Engineer: How does a small binder grip a surface where exposed hydrophobic side chains sit beside acidic loops and a few positive charges? The target is an EsaB/YukD family protein from Erysipelotrichales, and the binder is a helical miniprotein of 89 residues.

The target sequence is: MDKILISLYVPSIRQSYDVFIPNHIKIQSLVELLASTVENISMNEYITSHEEVLCNEDGTVMDEKKFLADYQVQNGDKLMLI

The starting binder is: GKTFFDIVKAIFDEAEKKSGEKPTLLSALKNVLGDEGAENFIKAAKELGLLKPDEPLNDVTAERFLKKWAKANKASPKVRALFDKAAAQ

Predicted starting complex, target first:
Amino acid sequence: MDKILISLYVPSIRQSYDVFIPNHIKIQSLVELLASTVENISMNEYITSHEEVLCNEDGTVMDEKKFLADYQVQNGDKLMLI
Amino acid sequence: GKTFFDIVKAIFDEAEKKSGEKPTLLSALKNVLGDEGAENFIKAAKELGLLKPDEPLNDVTAERFLKKWAKANKASPKVRALFDKAAAQ
Repeated sequence: MDKILISLYVPSIRQSYDVFIPNHIKIQSLVELLASTVENISMNEYITSHEEVLCNEDGTVMDEKKFLADYQVQNGDKLMLI
Repeated sequence: GKTFFDIVKAIFDEAEKKSGEKPTLLSALKNVLGDEGAENFIKAAKELGLLKPDEPLNDVTAERFLKKWAKANKASPKVRALFDKAAAQ
């Protein structure tokens, strides 16, 4: 089982977090997990809109129906929760 | 070249300024893309119907732009390519 360490930028609160994420996860589930995690670690500065998307550094929006593994994310990659 | 991450960061950093300055999407983009690059990016975004560049930039308008970009990008990879081309000039 591989976990990936990524840098998650959350533009709306202007914060970045280093988070471990499972590679074998559906994007829809990962977005929900990340939004919930950010609410917690930001001490509720971030409030989920339930419409977030996950985007990589070059602007590719990840499809909710696909798996994280489909996007070949590597350790150290920058992702954005939008 | 600048990435989309760099552009997003510049937009939200500029939107945070509340000191009486009147930040716009154009002023934010000049900081990261230079004058010509910013104007080309804005021209492309306007042609795609994504924004009005003279609109005041704040948390609401920055987030609105970003969500419009995400929706358009998801619907058409061609939208992404036009922005990249404008940013490279």

Analyst: It has to cover the greasy patches while giving nearby charges either partners or water. Every structure and binding effect here is computed rather than measured. Each candidate is built on and compared with the incumbent, the best design so far.

Engineer: What do Phe12→Tyr in helix 1 and Asn73→Thr in helix 4 do?

Analyst: The pair comes out ahead in the prediction and becomes the incumbent. Like phenylalanine, Tyr12 rests on target Pro11 and Ser12 and makes a backbone hydrogen bond to target Arg14, but it also packs against that arginine. Thr73 largely lets go of target Val61, while binder Lys74 reaches target Asp63. Neither mutation can be credited alone.

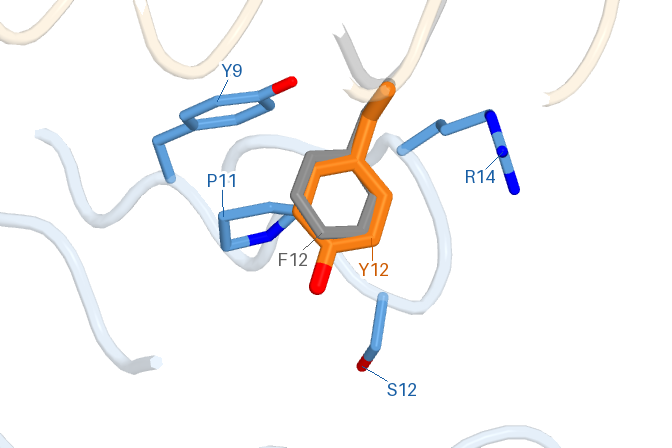
Phe12→Tyr is shown with the old side chain gray, the new one orange, and target Tyr9, Pro11, Ser12 and Arg14 blue. These views use one predicted model apiece and draw its polar contacts as dashes; a bond that most other predictions lack is treated as absent in the text.

Engineer: And Lys9→His in helix 1 with Arg80→Asn in helix 5?

Analyst: That candidate is far inferior by the score and is dropped. His9 gains a hydrogen bond to target Tyr9, but Asn80 bonds only to the backbone of target Asp58, where arginine also holds Gly59. Removing two positive charges against an acidic target may hurt too.

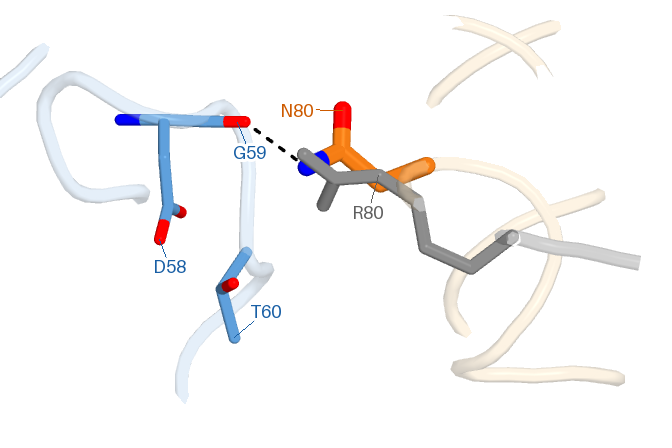
Arg80→Asn appears beside target Asp58, Gly59 and Thr60.

Engineer: How about Phe5→Asp in helix 1?

Analyst: It is predicted to diminish binding sharply, so the incumbent stays. Phe5 lies against target Tyr9, Glu57 and Met80, whereas the mutant cannot be placed reliably. Aspartate probably gives up hydrophobic cover and repels that glutamate.

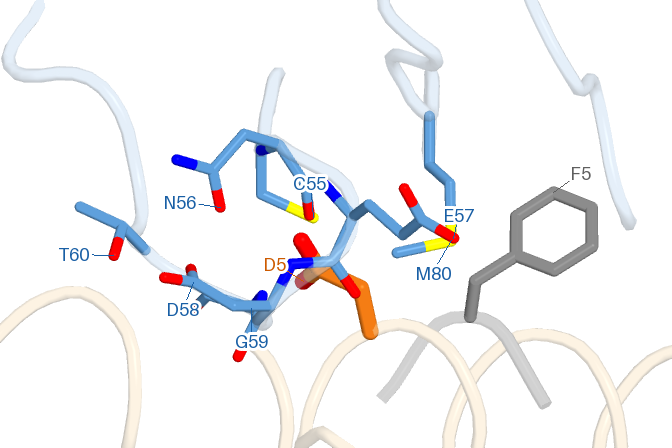
Phe5→Asp is laid onto the earlier pose, near target Glu57, Asp58 and Met80.

Engineer: What about Phe5→Met with Leu48→Lys in helix 3?

Analyst: The modelled interaction gets stronger, and both carry forward. Met5 keeps the ring's partners and the backbone hydrogen bond with target Glu57, and adds target Lys78. Position 48 has no lasting target contact either way, so methionine's flexible fit is the likelier cause, though it is not isolated.

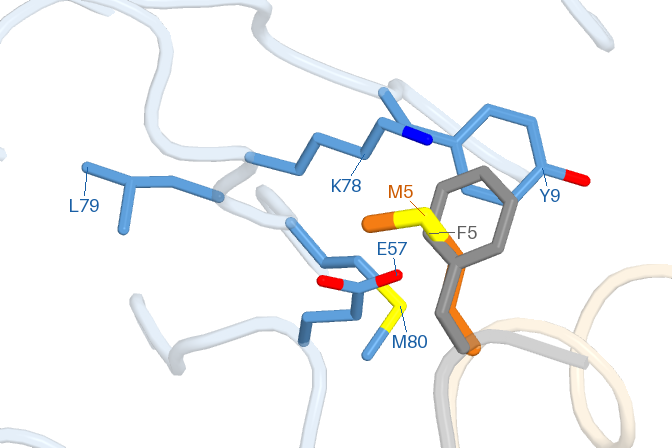
Phe5→Met is drawn with target Tyr9, Glu57, Lys78 and Met80.

Engineer: What happens with Tyr12→Leu?

Analyst: This candidate is much less likely to bind, by the model, and Tyr12 stays. Leucine still meets target Pro11 and Arg14 but loses Ser12, and binder Lys74 leaves target Asp63. A ring seems to cover this loop better than a shorter, branched chain.

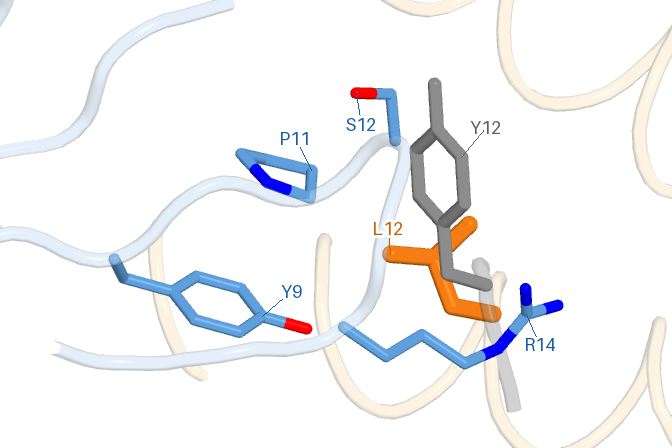
Tyr12→Leu is shown near target Pro11, Ser12 and Arg14.

Engineer: And Arg80→Asp?

Analyst: It comes out far behind in the prediction and is discarded. Arginine's hydrogen bonds to the backbone of target Asp58 and Gly59 vanish, leaving aspartate just grazing Gly59 and Thr60. A carboxylate cannot donate those bonds, and the acidic loop probably repels it.

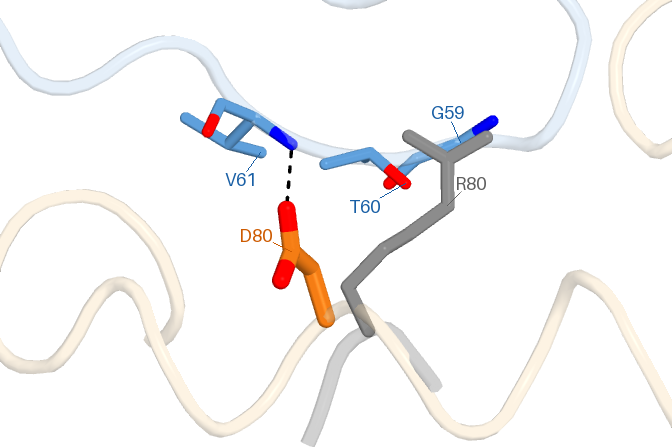
Arg80→Asp appears by target Gly59, Thr60 and Val61, with the old binder laid onto the new pose.

Engineer: How does Lys9→Ser fare with Ala70→Ser in helix 4?

Analyst: The modelled interaction gets much weaker, so neither is kept. In the incumbent, Lys9 leans on target Tyr9 and Ala70 brushes target Val53 and Val61; the candidate has no dependable pose. Serine may be too short at the first site or too polar at the second.

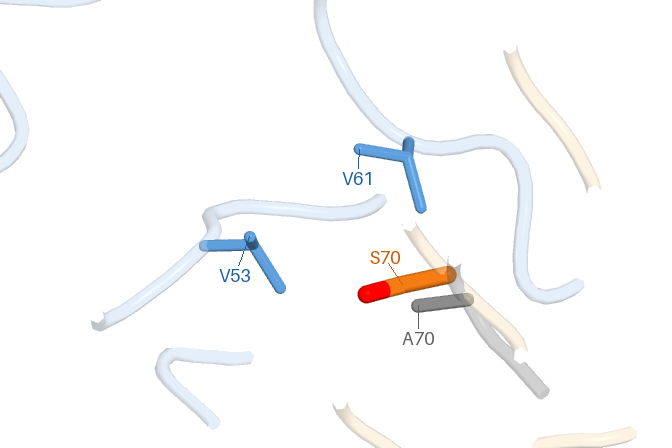
Ala70→Ser is drawn with target Val53 and Val61.

Engineer: What of Thr3→Ile in the opening loop and Phe4→Leu in helix 1?

Analyst: Together they are far inferior by the score, and the incumbent holds. Thr3 contacts target Glu57, while Phe4 covers target Asp58, Gly59 and Met80. The mutant's placement is uncertain, so the contacts cannot say which change hurts.

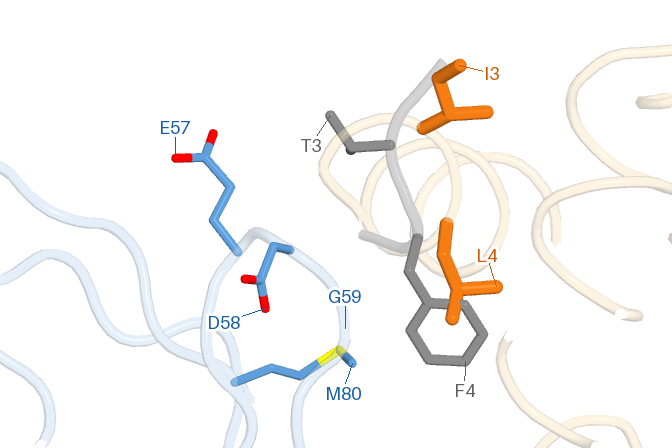
Thr3→Ile and Phe4→Leu are shown with target Glu57, Asp58, Gly59 and Met80.

Engineer: And Phe4→Met alone?

Analyst: That is predicted to boost binding, giving a new incumbent. Met4 stays against target Asp58 and Gly59 but loses the contact with target Met80 and a backbone hydrogen bond with Glu57. The contacts do not explain the gain.

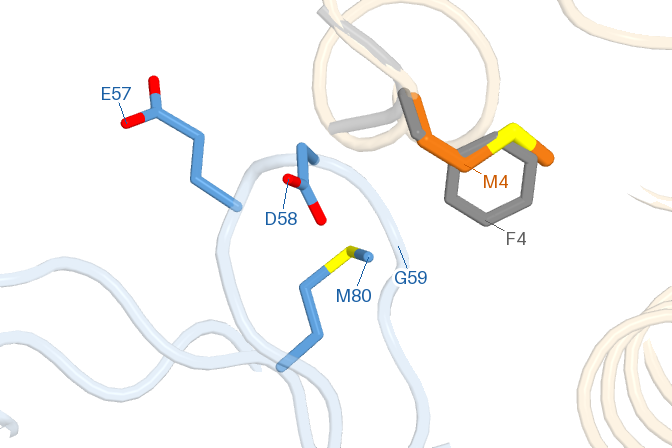
Phe4→Met appears with target Glu57, Asp58, Gly59 and Met80.

Engineer: What does Ala70→Gly do?

Analyst: By the model, binding becomes far less likely, so alanine stays. Its methyl only skims target Val53 and Val61, yet without it no convincing pose emerges. Glycine may destabilize helix 4, or that slight contact may matter more than it appears to.

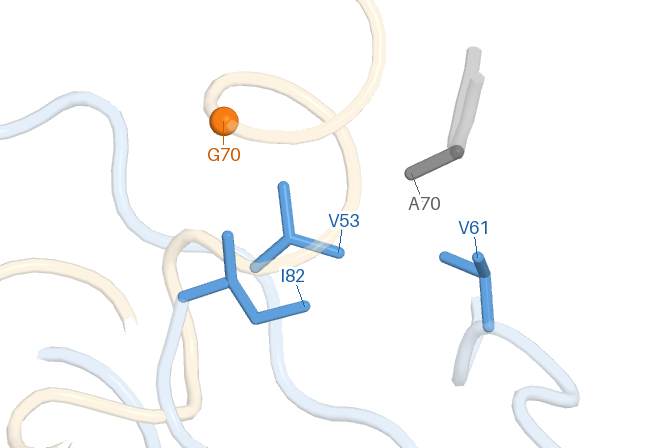
Ala70→Gly is laid onto the earlier pose, beside target Val53, Val61 and Ile82.

Engineer: Suppose Ala70→Gly comes with Glu16→Arg in helix 1?

Analyst: The pair falls far behind in the prediction and is set aside. Glu16 forms a salt bridge with target Arg14, which another arginine would probably repel. There is again no reliable pose, but glycine alone does that, so the reversal's own cost is unknown.

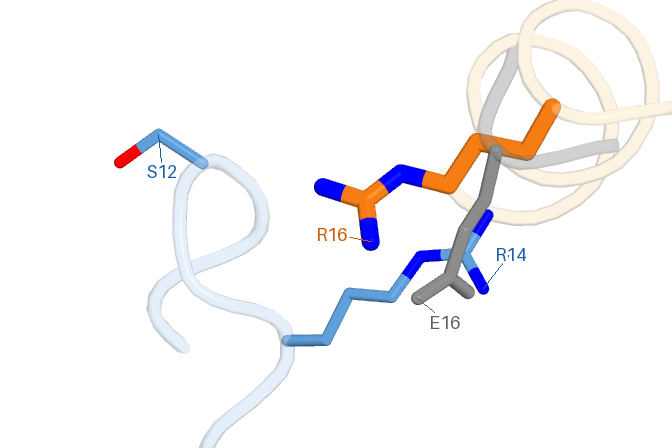
Glu16→Arg is shown near target Ser12 and Arg14.

Engineer: How about Tyr12→Trp with Lys67→His in helix 4?

Analyst: They are predicted to diminish binding greatly, and neither carries forward. Trp12 keeps tyrosine's contacts and adds a hydrogen bond to the backbone of target Pro11. His67 still touches target Ile82 and bonds to its backbone, giving up lysine's bond to the backbone of target Glu51. The lost charge or the larger ring might outweigh the new bonds.

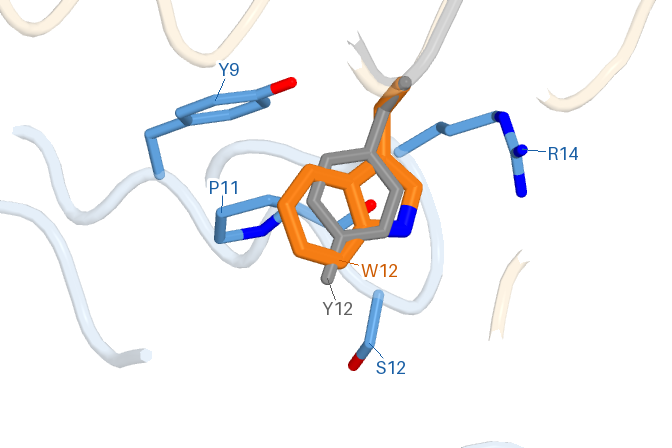
Tyr12→Trp is drawn with target Pro11, Ser12 and Arg14.

Engineer: And Leu66→Thr in helix 4 with Arg80→Glu?

Analyst: This candidate is far inferior by the score and is dropped. Leu66 has only a glancing contact with target Ile82, while Arg80 bonds to the target's acidic loop. No trustworthy pose results. Repulsion of Glu80 would fit the aspartate result, though threonine could also unsettle its helix.

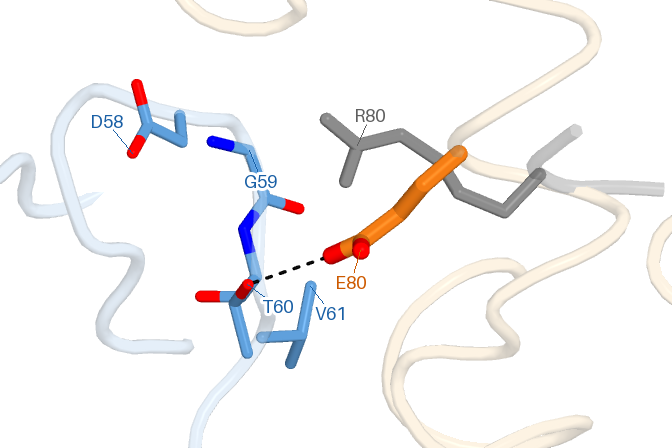
Arg80→Glu appears beside target Asp58, Gly59, Thr60 and Val61.

Engineer: What about Met5→Phe with Lys78→Ala in the binder's helix 5?

Analyst: The modelled interaction gets far weaker, leaving the incumbent in place. Phe5 touches more of the target, adding Asn56 and Leu79, but loses the backbone hydrogen bond with target Glu57, and binder Val8 and Lys9 leave target Tyr9. The ring may shift helix 1. Binder position 78 makes no steady contact, but could act indirectly.

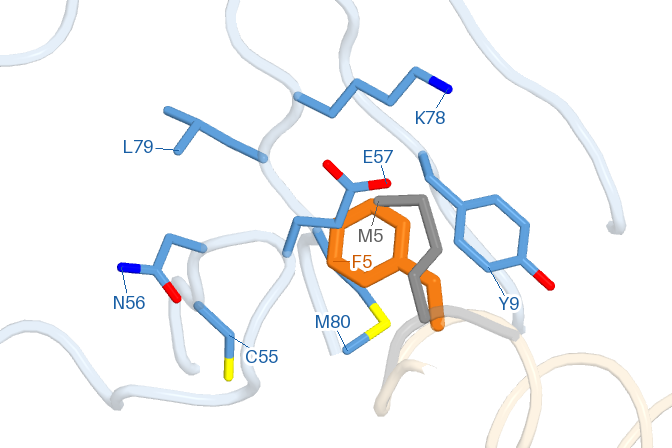
Met5→Phe is shown among target Tyr9, Asn56, Glu57, Lys78, Leu79 and Met80.

Engineer: How do Asp59→Asn and Lys74→Pro, both in helix 4, fare?

Analyst: They come out far behind in the prediction and are not kept. Asp59's salt bridge with target Arg14 becomes a hydrogen bond. Pro74 still touches target Val61 but lacks lysine's salt bridge with target Asp63. Either lost charge pair could matter, as could proline distorting the helix.

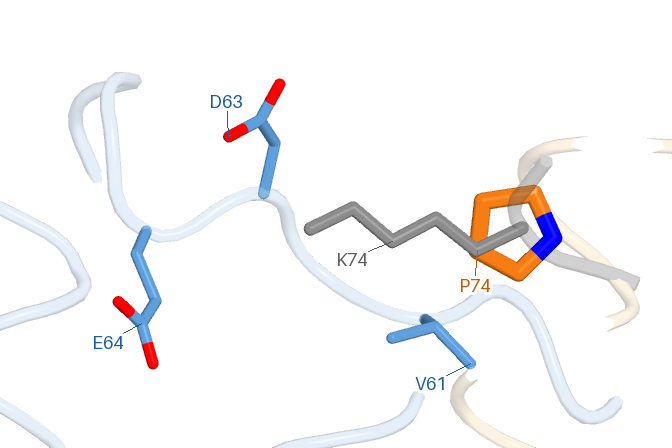
Lys74→Pro is drawn with target Val61, Asp63 and Glu64.

Engineer: And Ala15→Leu in helix 1 with Lys74→Ser?

Analyst: That candidate is much less likely to bind, by the model, so the incumbent stands. Leu15, like alanine, hardly reaches target Arg14. Ser74 bonds to the backbone of target Gly59 and Val61 but forfeits the salt bridge with Asp63, and binder Tyr12 loses its backbone bond to target Arg14. The missing salt bridge is a plausible cause, though not an isolated one.

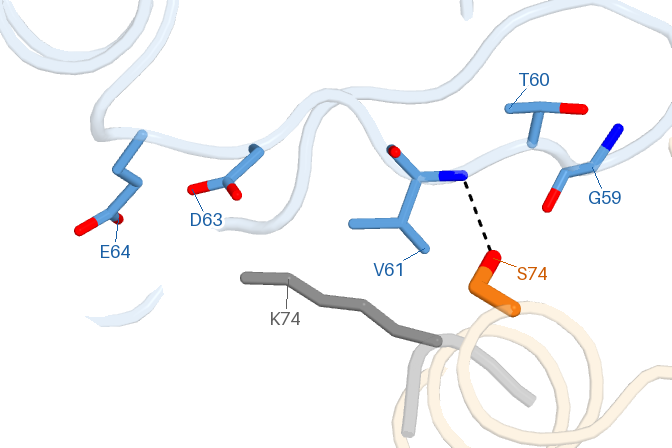
Lys74→Ser appears near target Gly59, Val61 and Asp63.

Engineer: Which design is best overall?

Analyst: The one carrying Phe4→Met, Phe5→Met, Phe12→Tyr, Leu48→Lys and Asn73→Thr. It is far superior to the start by the score, and its interface is predicted with confidence.

Its sequence is: GKTMMDIVKAIYDEAEKKSGEKPTLLSALKNVLGDEGAENFIKAAKEKGLLKPDEPLNDVTAERFLKKWAKATKASPKVRALFDKAAAQ

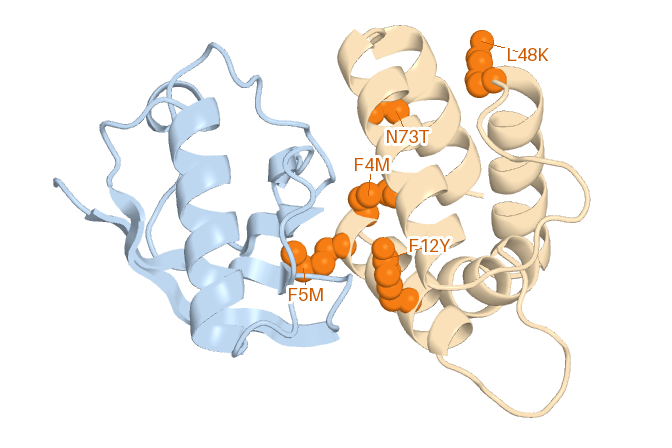
The whole final complex shows the target pale blue and the binder pale orange, with side chains that differ from the start as orange spheres.

Engineer: So what does this target want from a binder?

Analyst: On helix 1, the predictions favor flexible methionines at binder positions 4 and 5, the first against target Asp58 and Gly59, the second against target Tyr9 and Met80. Binder Val8 and Lys9 extend that packing, and a tyrosine ring at 12 covers target Pro11, Ser12 and Arg14.

Around that patch they favor complementary charges: binder Glu16 and Asp59 for target Arg14, binder Lys74 for target Asp63, and binder Lys67 and Arg80 donating hydrogen bonds to the backbone of the acidic loops. Among these, only Arg80 is supported by a single mutation. They also favor keeping alanine rather than glycine at binder position 70, and avoiding acids at 5 and 80 and leucine at 12.